# Substitutions in a minibinder against molybdopterin adenylyltransferase

The target was molybdopterin adenylyltransferase, an enzyme of molybdenum cofactor biosynthesis. The site combined a largely hydrophobic helical patch with neighbouring loops bearing aromatic, polar and charged residues.

Target sequence: MNIAILSISDTRSPDNDASGQKLAELAGELGNVISREIVTDDAAAISAALIRICDGGDTDCVLTTGGTGFADRDNTPEATRAVIEREAPGIAEAMRRETARFTPYAMLSRAVSGIRGRTLIVNFPGSTKAVEECFEVIRPVLKHAVELLSGRTAH

Starting 87-residue minibinder: MKLDITAEEFDNMTPEEKKEYGEFARALVKRSAEYMDLDVEKMSDEELENYGFNMIKYMLEVLDKKTINEIAEVTAKELEKERERKR

Predicted complex (target, then binder):
């Protein structure tokens, strides 16, 4: 399973991207992290990066972090919706529901999950704590979801 | 505090009417900040309120009543604890 990590931030660089680093570490336990990128909070830049990663054909899953809040430049959900072809909302909903046991404020995440071509896209919140909590929710199912999309499921 | 209003009712409020939600809105942002990766110490009260009003609108539009009430109850309890410590 080939995984791309996409951090959304106007200010971060690779040496201070704590949530992106944590997400890459957790994803590396599950599959191959084949790329890590940082893009600005601009909606067009986010959508363009997602299209390039998905349409490149090598990526099974894109995990994003950041831009799911309520600031004017929090555009990740909208930019993601603009490029998904099939909704897969159960993943993002499960992350919200299951992490709400730690804090009810988890229900305020605007994270989206969906499919472009054969690539699964999943938005994560922007904090290291939230990334850890959300990743544990999807860890059990992410590999199977990707296998179903690729048609590589063994019989 | 109870959020016993519709999203349409909240969205149609004037800025003056929304002022009664201002303290709740600020507390809501501060309580969710660690999850949102938000630096609340650099935000003015007006910035906190506006961010929090967007959160309230989202809650009323998207979340079920049970979840809305749970968030509101936790936020209100934390406000009361802060007031008690400052006496």
């Amino acid at each position: 399973m080939n995984i791309a990590i996409l951090s959304i931030s106007d200010t971060r660089s690779p040496d201070n991207d704590a949530s992106g680093q944590k997400l890459a570490e957790l994803a590396g336990e599950l599959g191959n992290v084949i790329s890590r990128e940082i893009v600005t909070d601009d909606a067009a830049a986010i959508s363009a990066a997602l299209i390039r990663i998905c349409d490149g054909g090598d990526t099974d899953c894109v995990l994003t972090t950041g831009g799911t809040g309520f600031a004017d430049r929090d555009n990740t959900p909208e930019a993601t919706r603009a490029v998904i072809e099939r909704e897969a909302p159960g993943i993002a909903e499960a992350m919200r529901r299951e992490t709400a046991r730690f804090t009810p404020y988890a229900m305020l995440s605007r994270a989206v999950s969906g499919i472009r071509g054969r690539t699964l896209i999943v938005n994560f919140p922007g904090s290291t704590k939230a990334v850890e909590e959300c990743f544990e929710v999807i860890r059990p199912v992410l590999k199977h979801a990707v296998e179903l999309l690729s048609g590589r499921t063994a019989h | 505090m109870k959020l016993d209003i519709t999203a349409e009712e909240f969205d149609n409020m004037t800025p003056e009417e929304k002022k009664e939600y201002g303290e709740f809105a600020r507390a809501l942002v501060k309580r969710s900040a660690e999850y949102m990766d938000l630096d609340v110490e650099k935000m003015s009260d007006e910035e906190l309120e506006n961010y929090g009003f967007n959160m309230i609108k989202y809650m009323l539009e998207v979340l079920d009543k049970k979840t809305i009430n749970e968030i509101a109850e936790v936020t209100a309890k934390e406000l009361e604890k802060e007031r008690e410590r400052k006496r």

Binder helices 2 and 4 flanked target Y105, while helix 3 lay against target F70 and L108. All structures and outcomes described here were predicted by computation, and none was measured experimentally. Each round modified the working design, meaning the best design up to that point.

## 1. E34Q

Binder E34, in helix 2, touched target K129 and made a backbone hydrogen bond to target S127. With glutamine there, the design ranked about the same, and the substitution was not kept. Q34 retained the hydrogen bond but lost the lysine contact, suggesting that the negative charge contributed little.

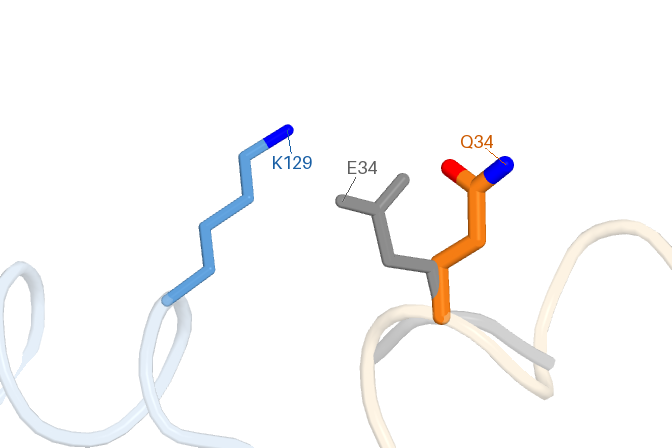
E34Q near target K129, with the old side chain in gray, the new one in orange and the target residue in blue. Each close-up shows one of several predicted models, with close polar atoms joined by dashes; the text counts only contacts that most of the models share.

## 2. Y51F

In helix 3, binder Y51 rested on target F70 and A71 and hydrogen-bonded to the F70 backbone. Y51F was predicted to weaken binding greatly and was discarded. The variant could not be placed reliably on the target. Because phenylalanine lacks only the hydroxyl, that group's hydrogen bond probably helped anchor the binder.

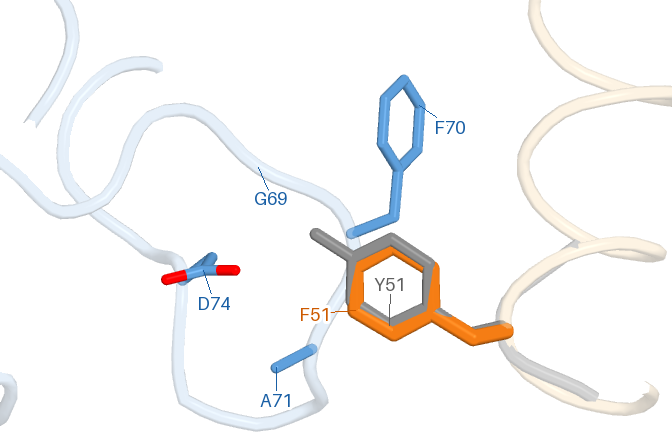
Y51F superimposed on the earlier pose, with target G69, F70, A71 and D74.

## 3. L28W and Y58K

Binder L28 touched target Y105, and binder Y58 lay against target F70, L108 and R110. The double substitution ranked far lower and was dropped. No dependable binding geometry emerged. Crowding by tryptophan and loss of the tyrosine's broad packing surface were both plausible causes, which this round could not separate.

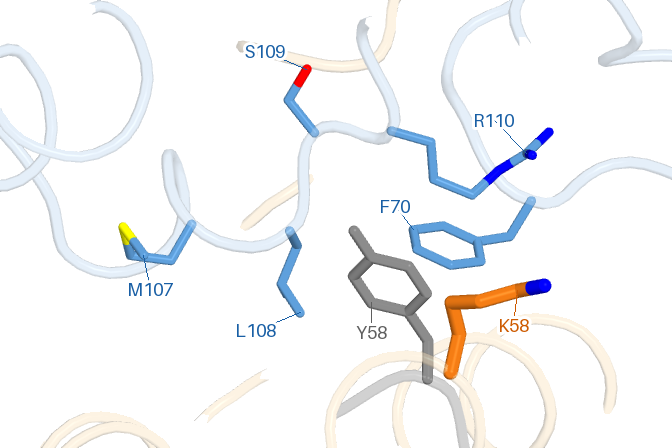
Y58K superimposed on the earlier pose, with target F70 and M107 through R110.

## 4. I71L

Binder I71, in helix 4, contacted target P104, Y105 and L108. I71L left predicted binding essentially unchanged, and isoleucine stayed. Leucine reached the same three residues, so this patch appeared to accept either branching pattern in a hydrophobic side chain of that size.

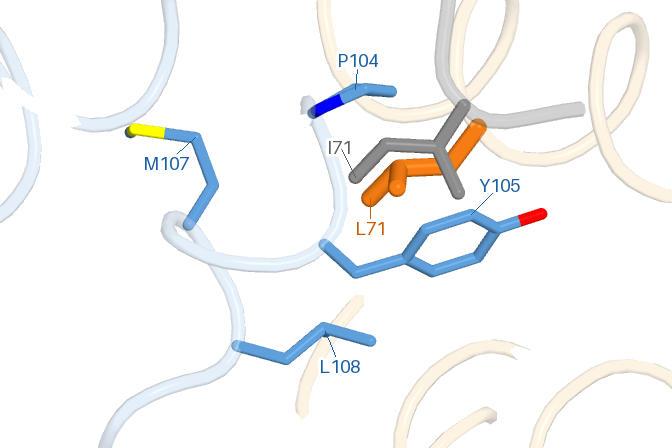
I71L beside target P104, Y105, M107 and L108.

## 5. Y35D and I71M

Binder Y35 lay against target A106, P125 and A130, hydrogen-bonded to T99 and made a backbone hydrogen bond to S127. Binder I71 met target P104, Y105 and L108. By the model, the variant was less likely to bind, and it was set aside.

D35 formed a hydrogen bond to target T103 and a salt bridge to K129, but sat near the like charge of E133. M71 did not reach target L108. Lost packing and charge repulsion may have outweighed the new polar contacts, although neither substitution was tested alone.

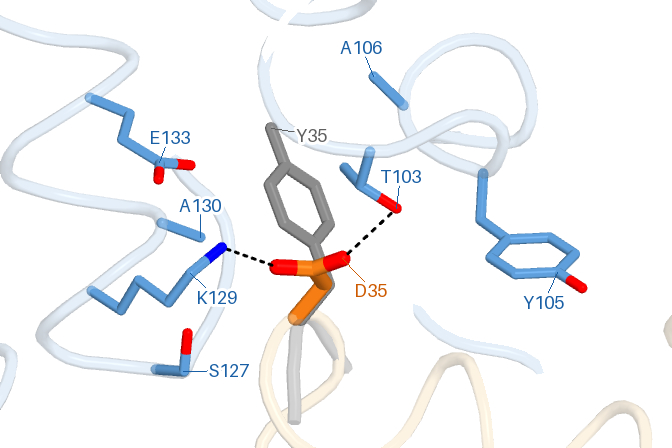
Y35D among target residues including T103, K129 and E133.

## 6. L28F

Binder L28, in helix 2, contacted only target Y105. Replacing it with phenylalanine was predicted to weaken binding, so leucine remained. F28 touched both Y105 and L108 of the target, while binder M55 lost its contact with L108. The larger ring may have gained its reach by disturbing neighbouring packing.

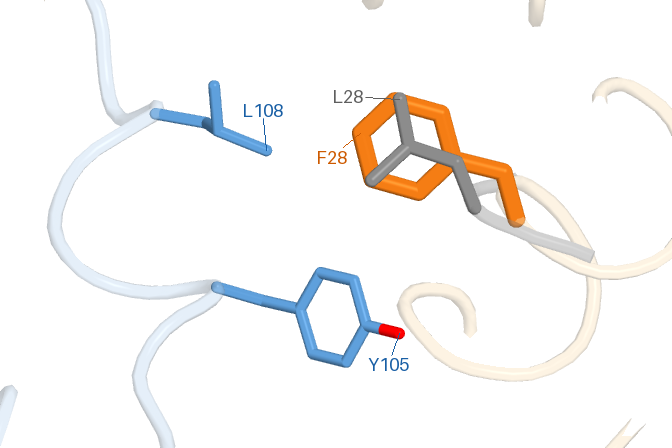
L28F with target Y105 and L108.

## 7. L28Y and Y35Q

This round altered binder L28, next to target Y105, and binder Y35, which engaged target T99, A106, P125, S127 and A130. The variant ranked much lower and was not retained. Its placement was too uncertain to assign contacts. Extra bulk at position 28, loss of the ring at position 35, or both could have been responsible.

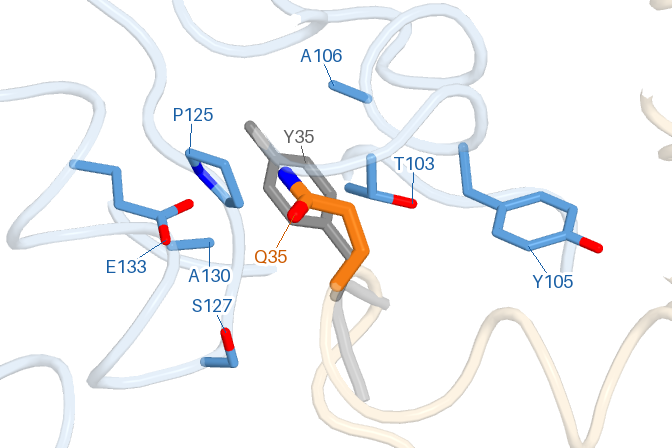
Y35Q among target residues including A106, P125, S127 and A130.

## 8. L28W

Tryptophan replaced binder L28 beside target Y105, this time as a single substitution. It was predicted to weaken binding severely and was rejected. The model found no reliable arrangement of the complex. Together with the phenylalanine and tyrosine variants, this suggested too little room for an aromatic ring. L28W alone could account for round 3, leaving the effect of Y58K unknown.

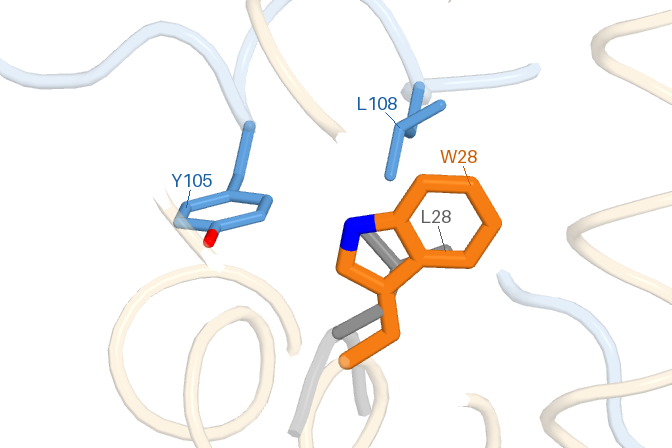
L28W with target Y105 and L108.

## 9. D37H and I71F

Binder loop residue D37 formed a salt bridge with target R12 and touched G126, while binder I71 sat on target P104, Y105 and L108. The pair ranked lower and was not carried forward.

H37 hydrogen-bonded to target R12 and touched G126 and S127, and F71 additionally reached target M107. Binder M55 and V74 lost contacts with target L108 and Y105, respectively. Either the missing salt bridge or displacement by the larger ring might explain the decline.

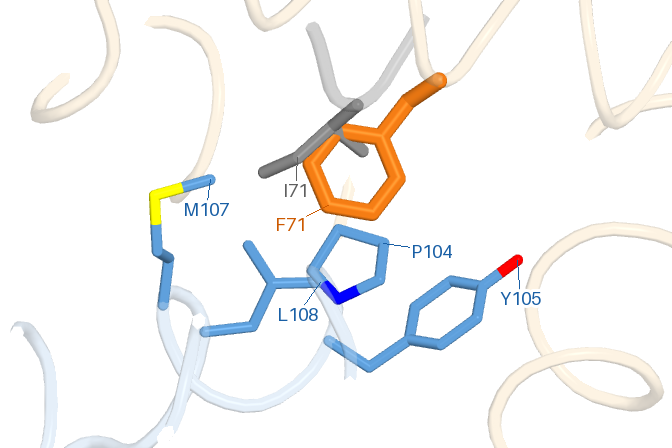
I71F beside target P104, Y105, M107 and L108.

## 10. N54I

Binder N54, in helix 3, lay against target F70. By the model, N54I was about as likely to bind as the working design, which stayed unchanged. Isoleucine touched the same residue, so greater hydrophobicity here apparently offered little.

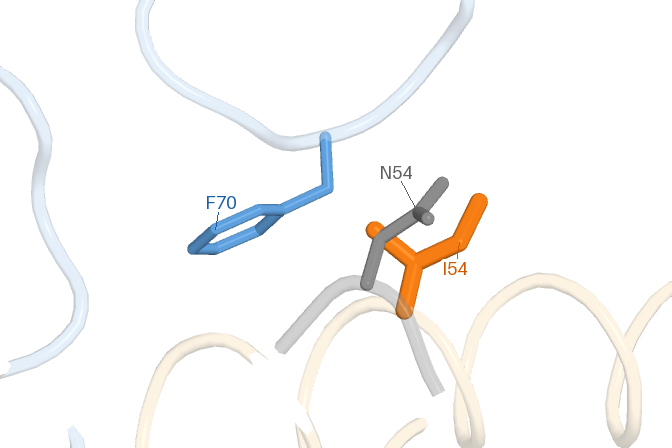
N54I next to target F70.

## 11. M59I and L63P

Binder M59 contacted target L108, and binder L63, in the loop after helix 3, contacted target M107. Together the substitutions were predicted to weaken binding sharply, and both were dropped. I59 still met L108, but P63 had no consistent contact with the target. Proline restricts the backbone and may have distorted the loop, although β-branched isoleucine could also have strained the helix.

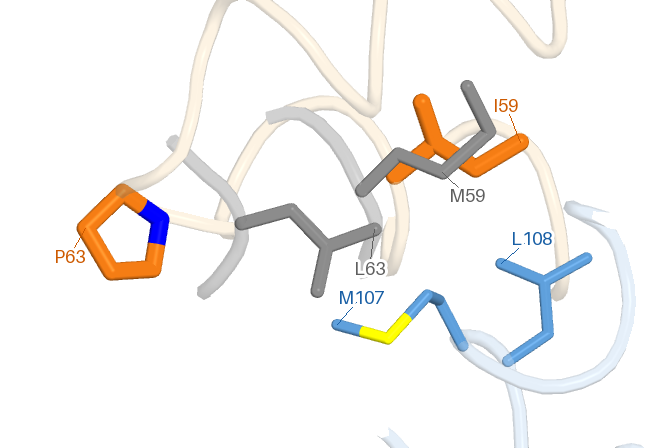
M59I and L63P with target M107 and L108.

## 12. R31G

Binder R31, in helix 2, leaned on target Y105. R31G ranked higher and became the working design. Glycine only grazed Y105, so the contacts did not explain the gain. One possibility was that removing a long, charged side chain eased crowding around the tyrosine.

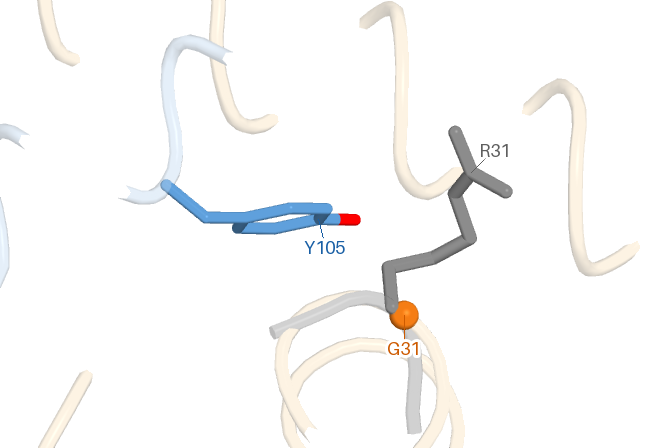
R31G next to target Y105.

## 13. S32M

Binder S32, a small polar residue, also touched target Y105. S32M was predicted to strengthen binding and was carried forward with R31G. Methionine reached both Y105 and L108 of the target. Nearby packing shifted: binder M36 exchanged target L108 for T68 and G69, and binder L28 and M55 lost contact with Y105 and L108, respectively. A longer, nonpolar side chain probably suited this hydrophobic patch better than serine.

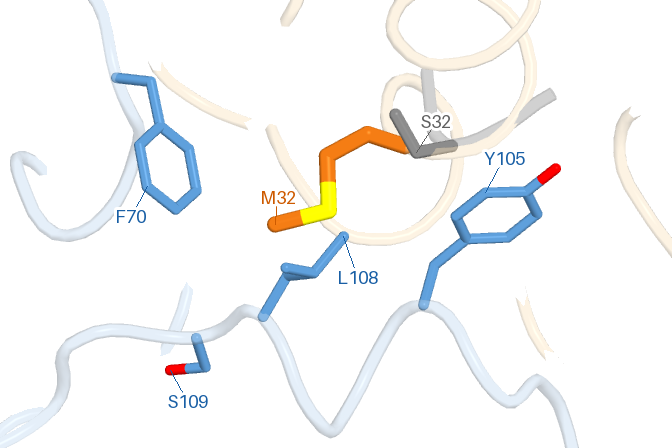
S32M with target F70, Y105, L108 and S109.

## 14. N54K and M55A

Binder N54 and M55 both touched target F70, and in this working design N54 also hydrogen-bonded to its backbone. The double variant was more likely to bind, by the model, and both substitutions were adopted.

K54 gave up the hydrogen bond but formed a salt bridge with target D72, and both new residues still touched F70. Binder M32 now reached F70 too, while binder L28 and M36 regained target Y105 and L108, respectively. The charge pair, the room freed by alanine, or both may have helped.

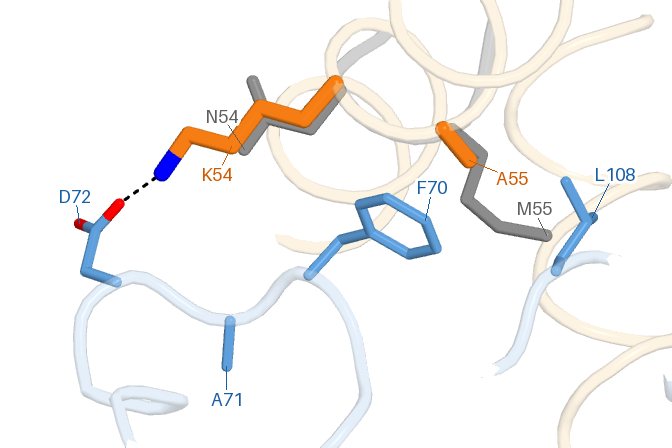
N54K and M55A with target F70, A71, D72 and L108.

## 15. V74Q

Binder V74, in helix 4, rested on target P104 and Y105. V74Q ranked level with the working design and was not adopted. Glutamine preserved both contacts, suggesting a position exposed enough to accommodate a polar group.

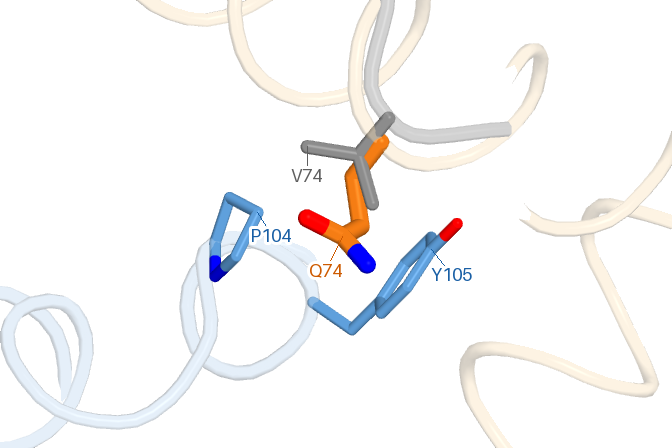
V74Q beside target P104 and Y105.

## 16. T67M

Binder T67 touched target M107. T67M made no appreciable difference to predicted binding, and threonine was retained. Methionine met the same residue, and binder E70 picked up a contact with target P104, but the extra length apparently brought no net benefit.

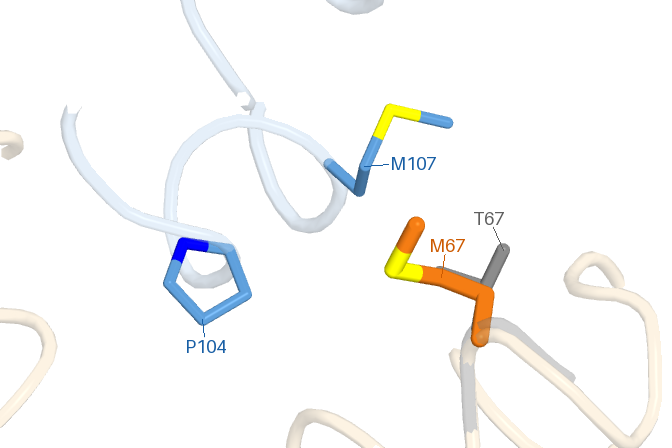
T67M near target P104 and M107.

## 17. L63F and T75S

Binder L63 lay against target M107, and binder T75 made two hydrogen bonds to target Y105, one involving backbone. The variant ranked lower and was discarded. F63 and S75 preserved those interactions, but binder Y58 lost target L108 and binder T67 lost M107. The bulkier loop residue may have shifted its neighbours, although loss of the threonine methyl group could not be excluded as a cause.

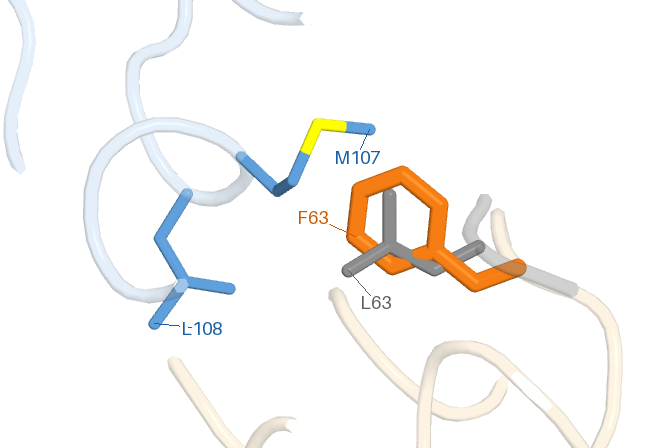
L63F with target M107 and L108.

## 18. M32I

Binder M32 spanned target F70, Y105 and L108. M32I ranked about the same, and methionine stayed. Isoleucine touched only L108, while binder Y35 gained a contact with target S109 and binder M36 traded target L108 for T68. Hydrophobic character at position 32 may therefore have mattered more than reaching all three residues.

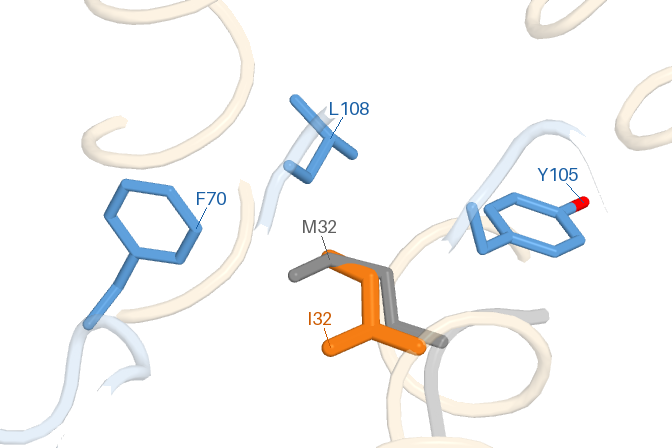
M32I with target F70, Y105 and L108.

## The final design and what the predictions favored

The best design carried R31G, S32M, N54K and M55A. It ranked far higher than the starting design, and its interface was modelled with confidence.

Final sequence: MKLDITAEEFDNMTPEEKKEYGEFARALVKGMAEYMDLDVEKMSDEELENYGFKAIKYMLEVLDKKTINEIAEVTAKELEKERERKR

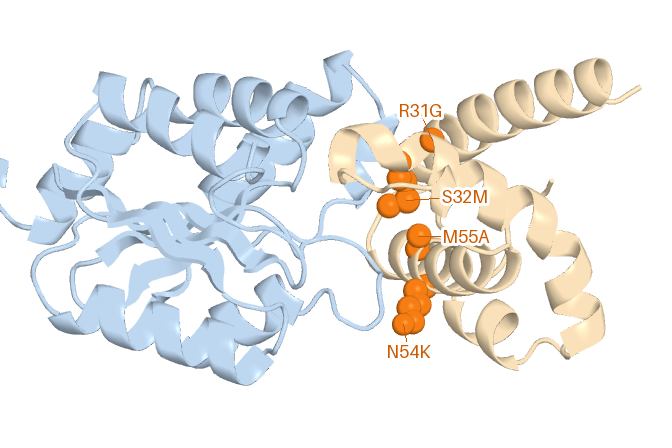
The final complex, with the target in pale blue, the binder in pale orange and side chains that differ from the start as orange spheres.

The predictions favored closely fitted nonpolar packing around target F70, Y105 and L108. On the binder, this meant leucine at position 28, methionine or isoleucine at 32, isoleucine or leucine at 71, and glycine in preference to arginine at 31. Binder M36, Y58 and M59 completed this surface, and L63 covered target M107, although their individual contributions were not isolated.

Among polar contacts, the clearest preference was for tyrosine at binder position 51, hydrogen-bonded to the target F70 backbone. Lysine at 54, facing target D72, was favored in combination with alanine at 55. The best design also kept binder Y35 bonded to target T99 and S127, D37 paired with target R12, and T75 bonded to target Y105. Each of these three was replaced only in double variants, all of which ranked lower.

The substitutions tried at binder positions 34, 67 and 74 made little difference. The predictions disfavored aromatic residues at 28 and removal of the Y51 hydroxyl, and, less certainly because other substitutions accompanied them, proline or phenylalanine at 63 and methionine or phenylalanine at 71.